# Nanobody designs against 7,8-dihydroneopterin aldolase

The target is 7,8-dihydroneopterin aldolase from Tissierellia bacterium.

Target sequence: MDKLIIKDMRLYGYHGVFEQEKQEGQPFLLQAELWIDKRNTTEENLETTVNYAACYEEIKEVFARPYMLLENLSLAMIEALFAYDERIKEVCITVEKLRPPVAGDLGSLGVVLCRQRKSISL

Starting nanobody, numbered sequentially along the chain: QVQLVESGGGLVQAGGSLRLSCAASGITVSDSVVAWYRQDPGKQRALVARIYLGGWARYDDSVKGRFTISRDNAKNTVHLQMNSLKPEDTAVYYCNAYDTDSMELYWGQGTQVTVSS

Predicted complex (target, then binder):
């Protein structure tokens, strides 16, 4: 399987449980890793590979709606990617708050969520 | 077993309307990401509209303002209301559904839409 990486997606959003997060928002840093099962073909065209720009658009579409828990945001992104293209077999999403409302000298807080398609049709 | 059955296609004059239906069994449309695609001869399927789990919809630019995707959870069905149809809307329309429980993507068999001038 081939791996697609979308790094350094910088998005501003209103995710979180605290009122400051819901009202003011903050910058987020996202990463997506996709494992793709491609057909072996000698043809070089967009039809033989997953459209990377479309995957980024799916992530942005989900991100535009606020979530209280980053785990649920990440799961929604994974579900959107699985719905987009059946050749995507595994997804790992990283979502980091770049200004988390916690005391201290902390760079970021976030989650990494990974899911595989079920490989058995039972 | 999972099935998606499209209906509502047919022949219509330009400017007319059609309502496509995608009836699901074996999965629940309220727990699914459902989309309509179209396929022109010799081309790959292209997204027309998608409705996400939260209920919002995404449309291809060519159909914005003319087409509407919606769920009918009571009938376990997703609809595509197609208004102001144009000859270039002629294609085979397919629904697909990503089911969150099985984590699988299912396709219907397609329904023909033909728009005459």
């Amino acid at each position: 399987m081939d791996k697609l990486i979308i790094k350094d997606m910088r998005l501003y959003g209103y995710h979180g449980v605290f009122e400051q997060e819901k009202q003011e928002g903050q910058p987020f840093l996202l990463q997506a890793e996709l494992w793709i099962d491609k057909r072996n073909t000698t043809e070089e065209n967009l039809e033989t590979t997953v459209n990377y720009a479309a995957c980024y658009e799916e992530i942005k579409e989900v991100f535009a709606r606020p979530y209280m828990l980053l785990e649920n945001l990440s799961l929604a992104m994974i579900e959107a990617l699985f719905a987009y293209d059946e050749r995507i077999k595994e997804v790992c999403i990283t979502v980091e708050k770049l200004r988390p409302p916690v005391a201290g000298d902390l760079g970021s807080l976030g989650v990494v969520l990974c899911r595989q398609r079920k490989s058995i049709s039972l | 077993q999972v099935q998606l059955v499209e209906s509502g296609g047919g022949l219509v004059q330009a400017g007319g309307s059609l309502r496509l239906s995608c009836a699901a069994s074996g999965i629940t449309v309220s727990d699914s990401v459902v989309a309509w695609y179209r396929q022109d001869p010799g081309k790959q399927r292209a997204l027309v509209a998608r409705i996400y789990l939260g209920g919002w919809a995404r449309y291809d630019d060519s159909v914005k303002g003319r087409f509407t995707i919606s769920r009918d959870n009571a009938k376990n069905t997703v609809h595509l209301q197609m208004n102001s149809l144009k000859p270039e809307d002629t294609a085979v329309y397919y629904c697909n559904a990503y089911d969150t429980d099985s984590m699988e993507l299912y396709w219907g068999q397609g329904t023909q839409v033909t728009v005459s001038s």

All structures and binding effects described here are computed predictions, not measurements.

## 1. W56→F

Once W56→F is made in the binder's CDR2, the predicted interaction with the target is weakened. Phenylalanine keeps an aromatic ring but is smaller and lacks the indole NH. Neither version docks with confidence, so contacts cannot explain the difference. The starting design remains the parent sequence, the best so far and the basis of the next variant.

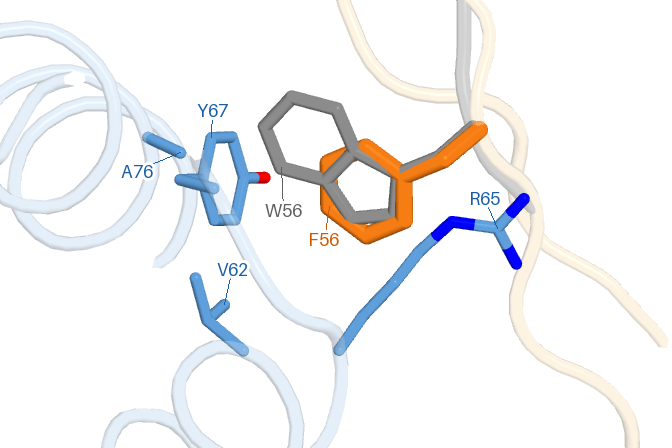
W56→F near target V62, R65, Y67 and A76, with the earlier binder overlaid on the variant's pose, the old side chain gray, the new one orange and target residues blue. Throughout, dashed lines are the polar contacts of just the one model drawn; the description keeps to bonds found in a majority of the models.

## 2. L105→I

Compared with the parent sequence, L105→I in CDR3 is predicted to bind far better. The binder now has a credible docked position, with I105 against target A83, D85 and E86, where a helix runs into a loop. Isoleucine is as hydrophobic as leucine but branches closer to the backbone, so shape is the likely difference. The substitution is carried forward.

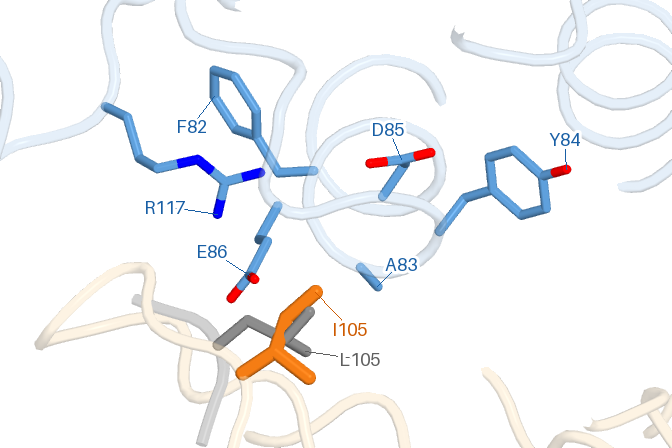
L105→I beside target F82, A83, Y84, D85, E86 and R117.

## 3. R58→N

The R58→N change in CDR2 seems to hurt predicted binding badly. Binder R58 forms a salt bridge with target E58 and lies against E61, both on an acidic helix. With the shorter, neutral asparagine, the binder no longer docks reliably, which suggests that arginine's charge and reach help anchor it. R58 stays.

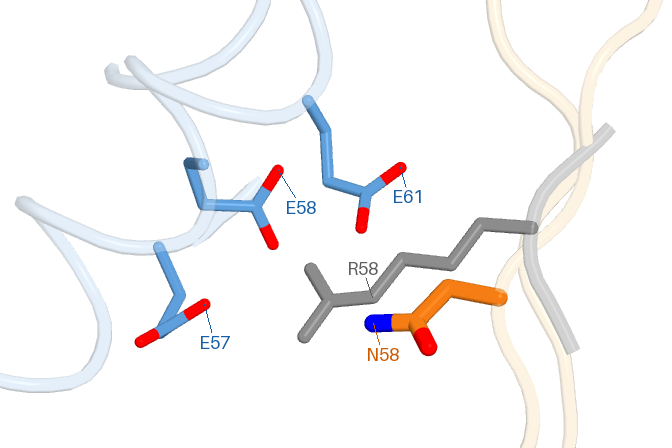
Binder R58→N with target E57, E58 and E61.

## 4. T100→S + E104→Q

After T100→S + E104→Q, both in CDR3, the binder is expected to gain affinity over the parent sequence. Serine at 100 only grazes target E79, as threonine did. Binder E104 made marginal contact with target R117, whereas Q104 hydrogen-bonds to the backbone of target K118 and rests against I120.

An amide can donate a hydrogen bond where a carboxylate cannot, which may suit this loop. Neither substitution is tested alone, however, so the gain belongs to the pair, and both are kept.

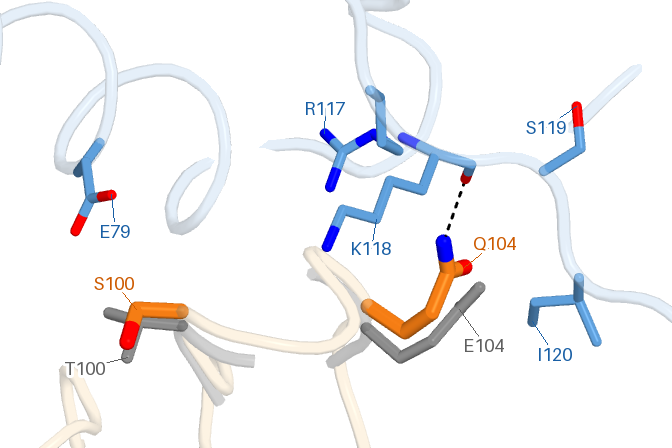
T100→S + E104→Q with target E79, R117, K118, S119 and I120.

## 5. W56→F

W56→F versus the parent sequence, which now carries the CDR3 substitutions, is about equivalent in predicted binding. Binder W56 lies against target V62 and R65. Phenylalanine keeps that packing and adds E61, while binder Y52 gains contact with target E58. Either ring appears able to cover this patch, and with no clear advantage for the variant, W56 is retained.

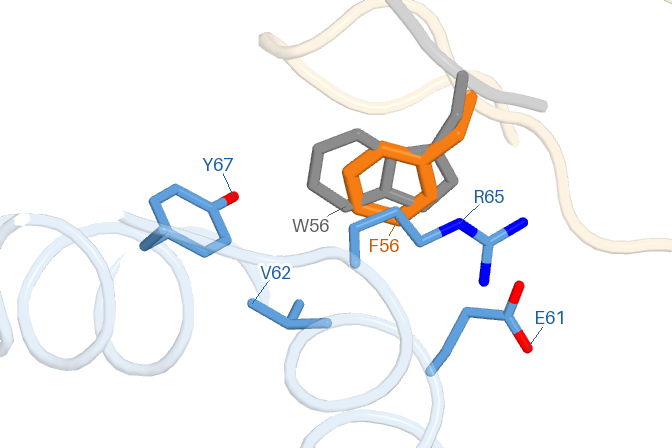
W56→F against target E61, V62, R65 and Y67.

## 6. Y98→S

Once Y98→S is made in CDR3, the modelled interaction is severely undermined. The tyrosine covers target F82 and A83, but serine reaches only A83.

Other contacts shift too. Binder D101 trades its backbone hydrogen bond to target K118 for a salt bridge, and binder S102 gains a backbone hydrogen bond to that lysine. Binder M103 loses its packing on K118, I105 loses target D85, and Y52 picks up target E58. The new contacts apparently cannot make up for the missing ring and loosened packing, so Y98 stays.

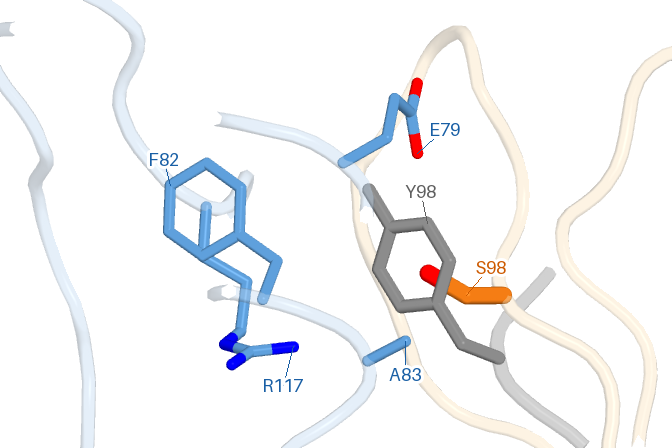
Y98→S with target E79, F82, A83 and R117.

## 7. Y98→R

Set against the parent sequence, Y98→R has far worse computed binding. Tyrosine's packing on target F82 and A83 gives way to a complex with no dependable arrangement. Arginine is large, and target E79 is nearby, but a flexible charged chain is probably a poor replacement for a flat ring on this nonpolar patch. The variant is dropped.

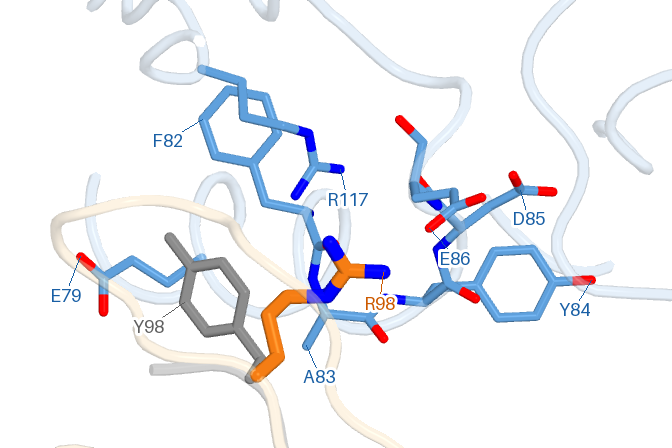
Y98→R overlaid on the parent sequence's pose, with target E79, F82, A83, Y84, D85, E86 and R117.

## 8. W56→E + Y98→V

The W56→E + Y98→V change seems to do great harm to predicted binding. The binder adopts a different pose. Its E56 forms a salt bridge with target R65 in place of tryptophan's packing on V62 and R65, and its V98 contacts target Y12 instead of F82 and A83.

The loss fits the other replacements of Y98, though removing the ring at 56 may also contribute. A favorable charge pair in a rearranged complex need not mean a better design, and neither substitution is kept.

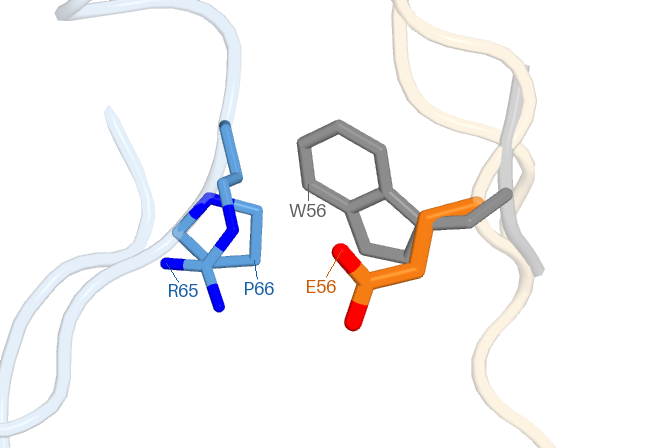
W56→E near target R65 and P66, with the earlier binder overlaid on the variant's pose.

## 9. R50→E

After R50→E in CDR2, the binder is predicted to suffer a large loss in affinity. Binder R50 shares target E58 with binder R58, each forming a salt bridge to it. Glutamate removes that attraction at position 50 and puts a negative charge close to the target's own, so repulsion probably compounds the loss. R50 stays.

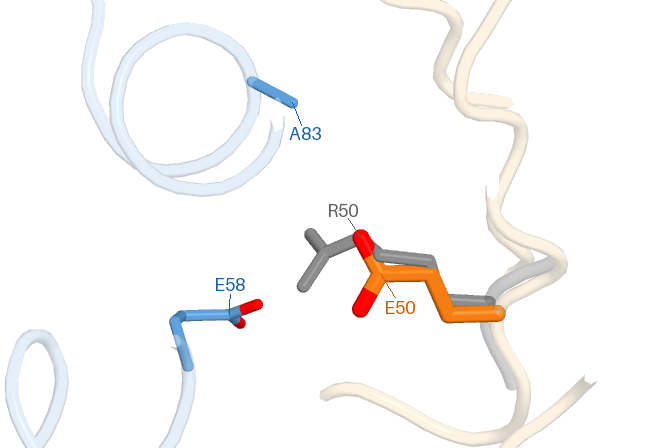
R50→E with target E58 and A83.

## 10. S102→G

S102→G versus the parent sequence is weaker in predicted binding. Both serine and glycine at this CDR3 position only brush target K118, so contacts do not account for the result. Glycine may make the loop more flexible and costlier to hold in its bound shape. S102 is retained.

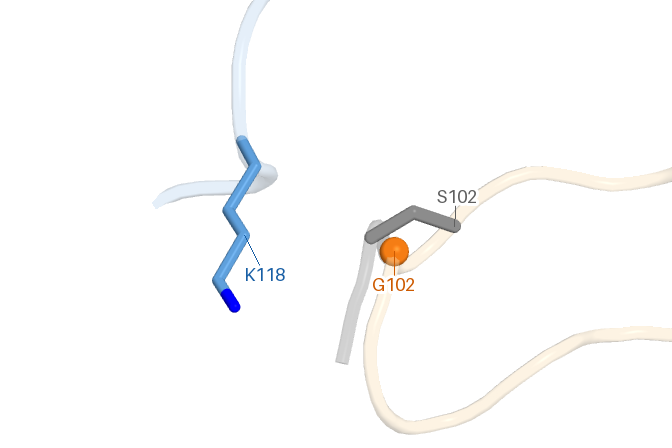
S102→G beside target K118.

## 11. V33→I

Once V33→I is made in CDR1, the predicted interaction is strengthened. Valine contacts target A83, and isoleucine, one methylene larger, keeps that contact while extending to E79 on the same helix. Binder S100 also gains a hydrogen bond to E79. The added carbon plausibly fills a small gap and helps seat the neighboring CDR3. This variant becomes the parent sequence.

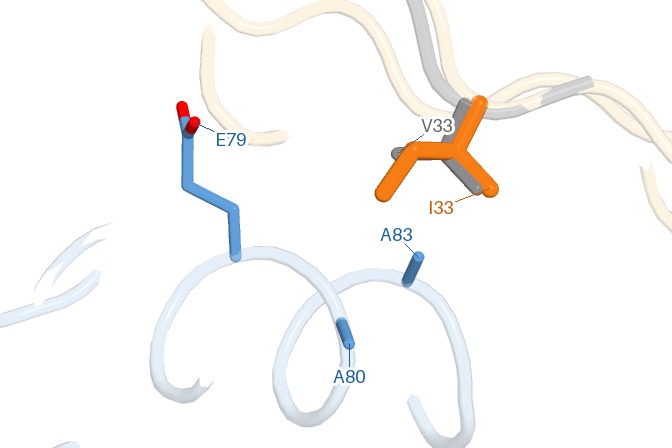
V33→I against target E79, A80 and A83.

## 12. W56→F

On the parent sequence containing I33, W56→F comes out roughly level in computed binding. Here binder W56 hydrogen-bonds to target E61 as well as covering V62 and R65. Phenylalanine cannot make that bond but packs against E61, V62 and R65, and binder Y52 gains packing on target E58. Either the hydrogen bond contributes little or the added packing offsets its loss. W56 stays.

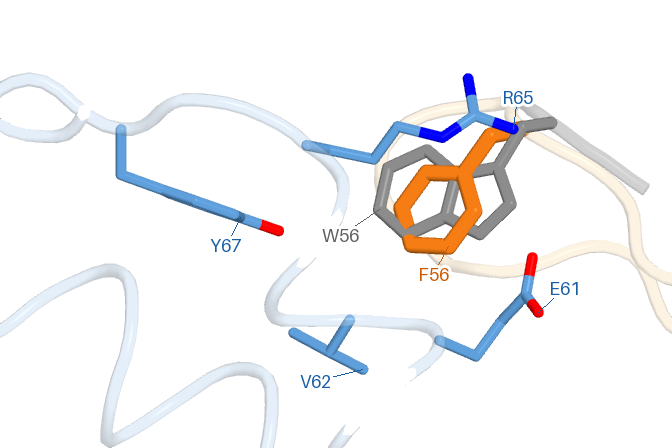
W56→F in the I33 background, with target E61, V62, R65 and Y67.

## 13. S102→I + I105→F

The S102→I + I105→F change in CDR3 seems to damage predicted binding heavily. In the parent sequence, S102 sits at the edge of target K118 and I105 fits against target A83, D85 and E86. The variant cannot be placed on the target with confidence.

Position 105 has already proved sensitive to shape, so a bulky ring there is a reasonable suspect, but isoleucine at 102 could also disturb the loop. Both substitutions are discarded.

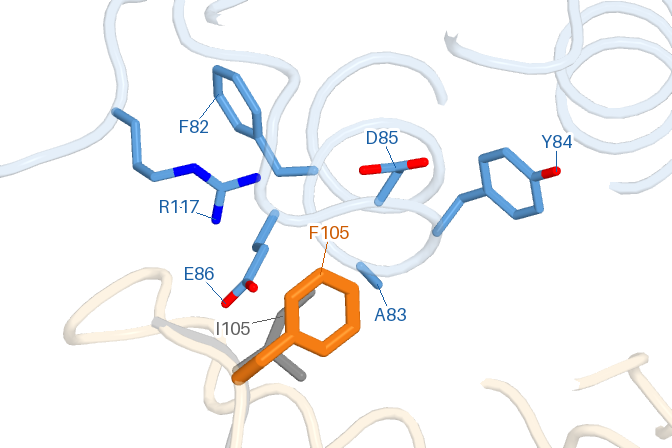
I105→F with target F82, A83, Y84, D85, E86 and R117.

## 14. Y52→F

After Y52→F in CDR2, the binder is expected to lose affinity relative to the parent sequence. Tyrosine hydrogen-bonds to target E58 and lies against E61. Without the hydroxyl, the ring makes only glancing contact with target E58, V62 and A80. The hydroxyl probably both satisfies the carboxylate and holds the ring in place, and Y52 is kept.

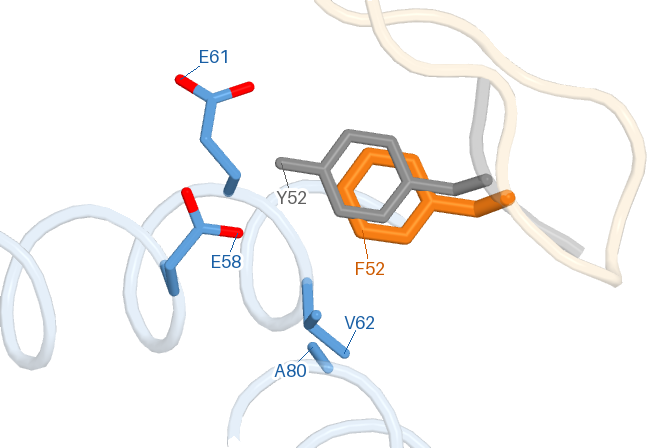
Y52→F with target E58, E61, V62 and A80.

## 15. R58→Y

R58→Y versus the parent sequence is far weaker in modelled binding. Tyrosine preserves the binder's packing on target E61 but loses the salt bridge to target E58. Since both a small and a large neutral replacement fare badly, positive charge appears to matter more here than bulk. R58 stays.

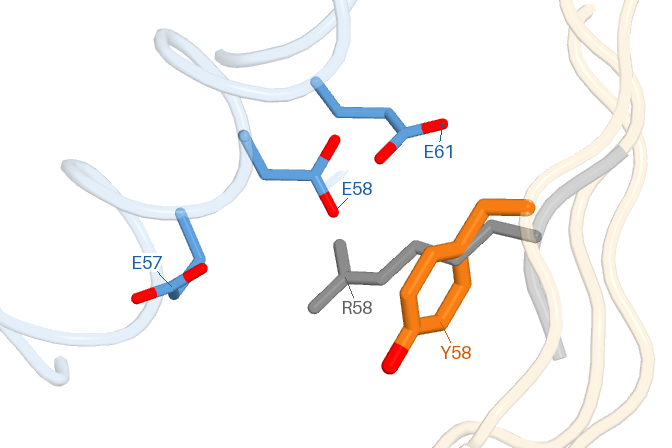
Binder R58→Y with target E57, E58 and E61.

## 16. I33→R

Once I33→R is made in CDR1, the predicted interaction is greatly weakened. Arginine keeps isoleucine's contacts with target E79 and A83, adds A80 and hydrogen-bonds to the backbone of A76. Binder Y98 also gains a hydrogen bond to target E79.

These additions do not explain the loss. One possibility is that burying a long, charged side chain among alanines, without a salt bridge to E79, costs more than the new contacts return. I33 is retained.

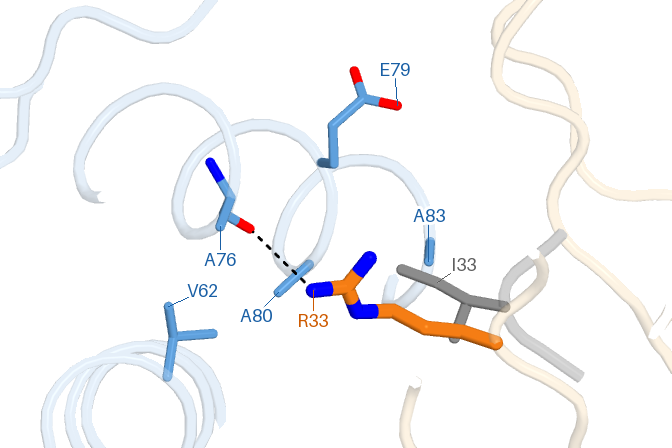
I33→R with target V62, A76, E79, A80 and A83.

## The resulting design

The best design is the variant from section 11, carrying V33→I + T100→S + E104→Q + L105→I. It is predicted to bind far better than the starting nanobody, with a confidently modelled interface.

Final sequence: QVQLVESGGGLVQAGGSLRLSCAASGITVSDSIVAWYRQDPGKQRALVARIYLGGWARYDDSVKGRFTISRDNAKNTVHLQMNSLKPEDTAVYYCNAYDSDSMQIYWGQGTQVTVSS

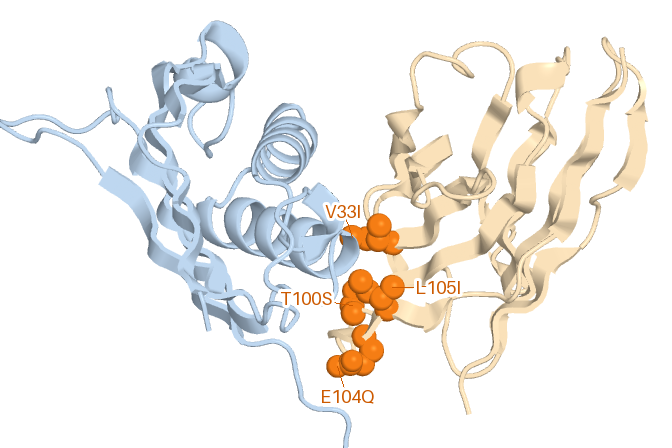
The whole final complex, with the target pale blue, the binder pale orange and side chains that differ from the start shown as orange spheres.

## What this target wants from a binder

At the acidic helix, the predictions favor positive charges and a hydrogen-bond donor around target E58, supplied by binder R50, R58 and Y52. They disfavor an acid at 50, a neutral residue at 58 and loss of the hydroxyl at 52. Over target V62 and R65, tryptophan and phenylalanine at binder position 56 perform alike once the pose is established.

Around target E79, F82 and A83, the predictions favor closely fitted nonpolar surface: isoleucine at binder position 33, the tyrosine ring at 98 and isoleucine at 105. Arginine is best avoided at 33 and 98 despite the nearby acid, as are serine at 98 and leucine at 105.

Along the target loop from R117 to I120, the favored design uses backbone hydrogen bonds from binder D101 and M103, packing by M103, and a neutral amide at 104. That amide is supported only together with S100, which bonds to target E79. Serine is preferred to glycine at 102. Binder framework residue Q44 also hydrogen-bonds to target E47, but, like D101 and M103, it is never varied, so its importance remains untested.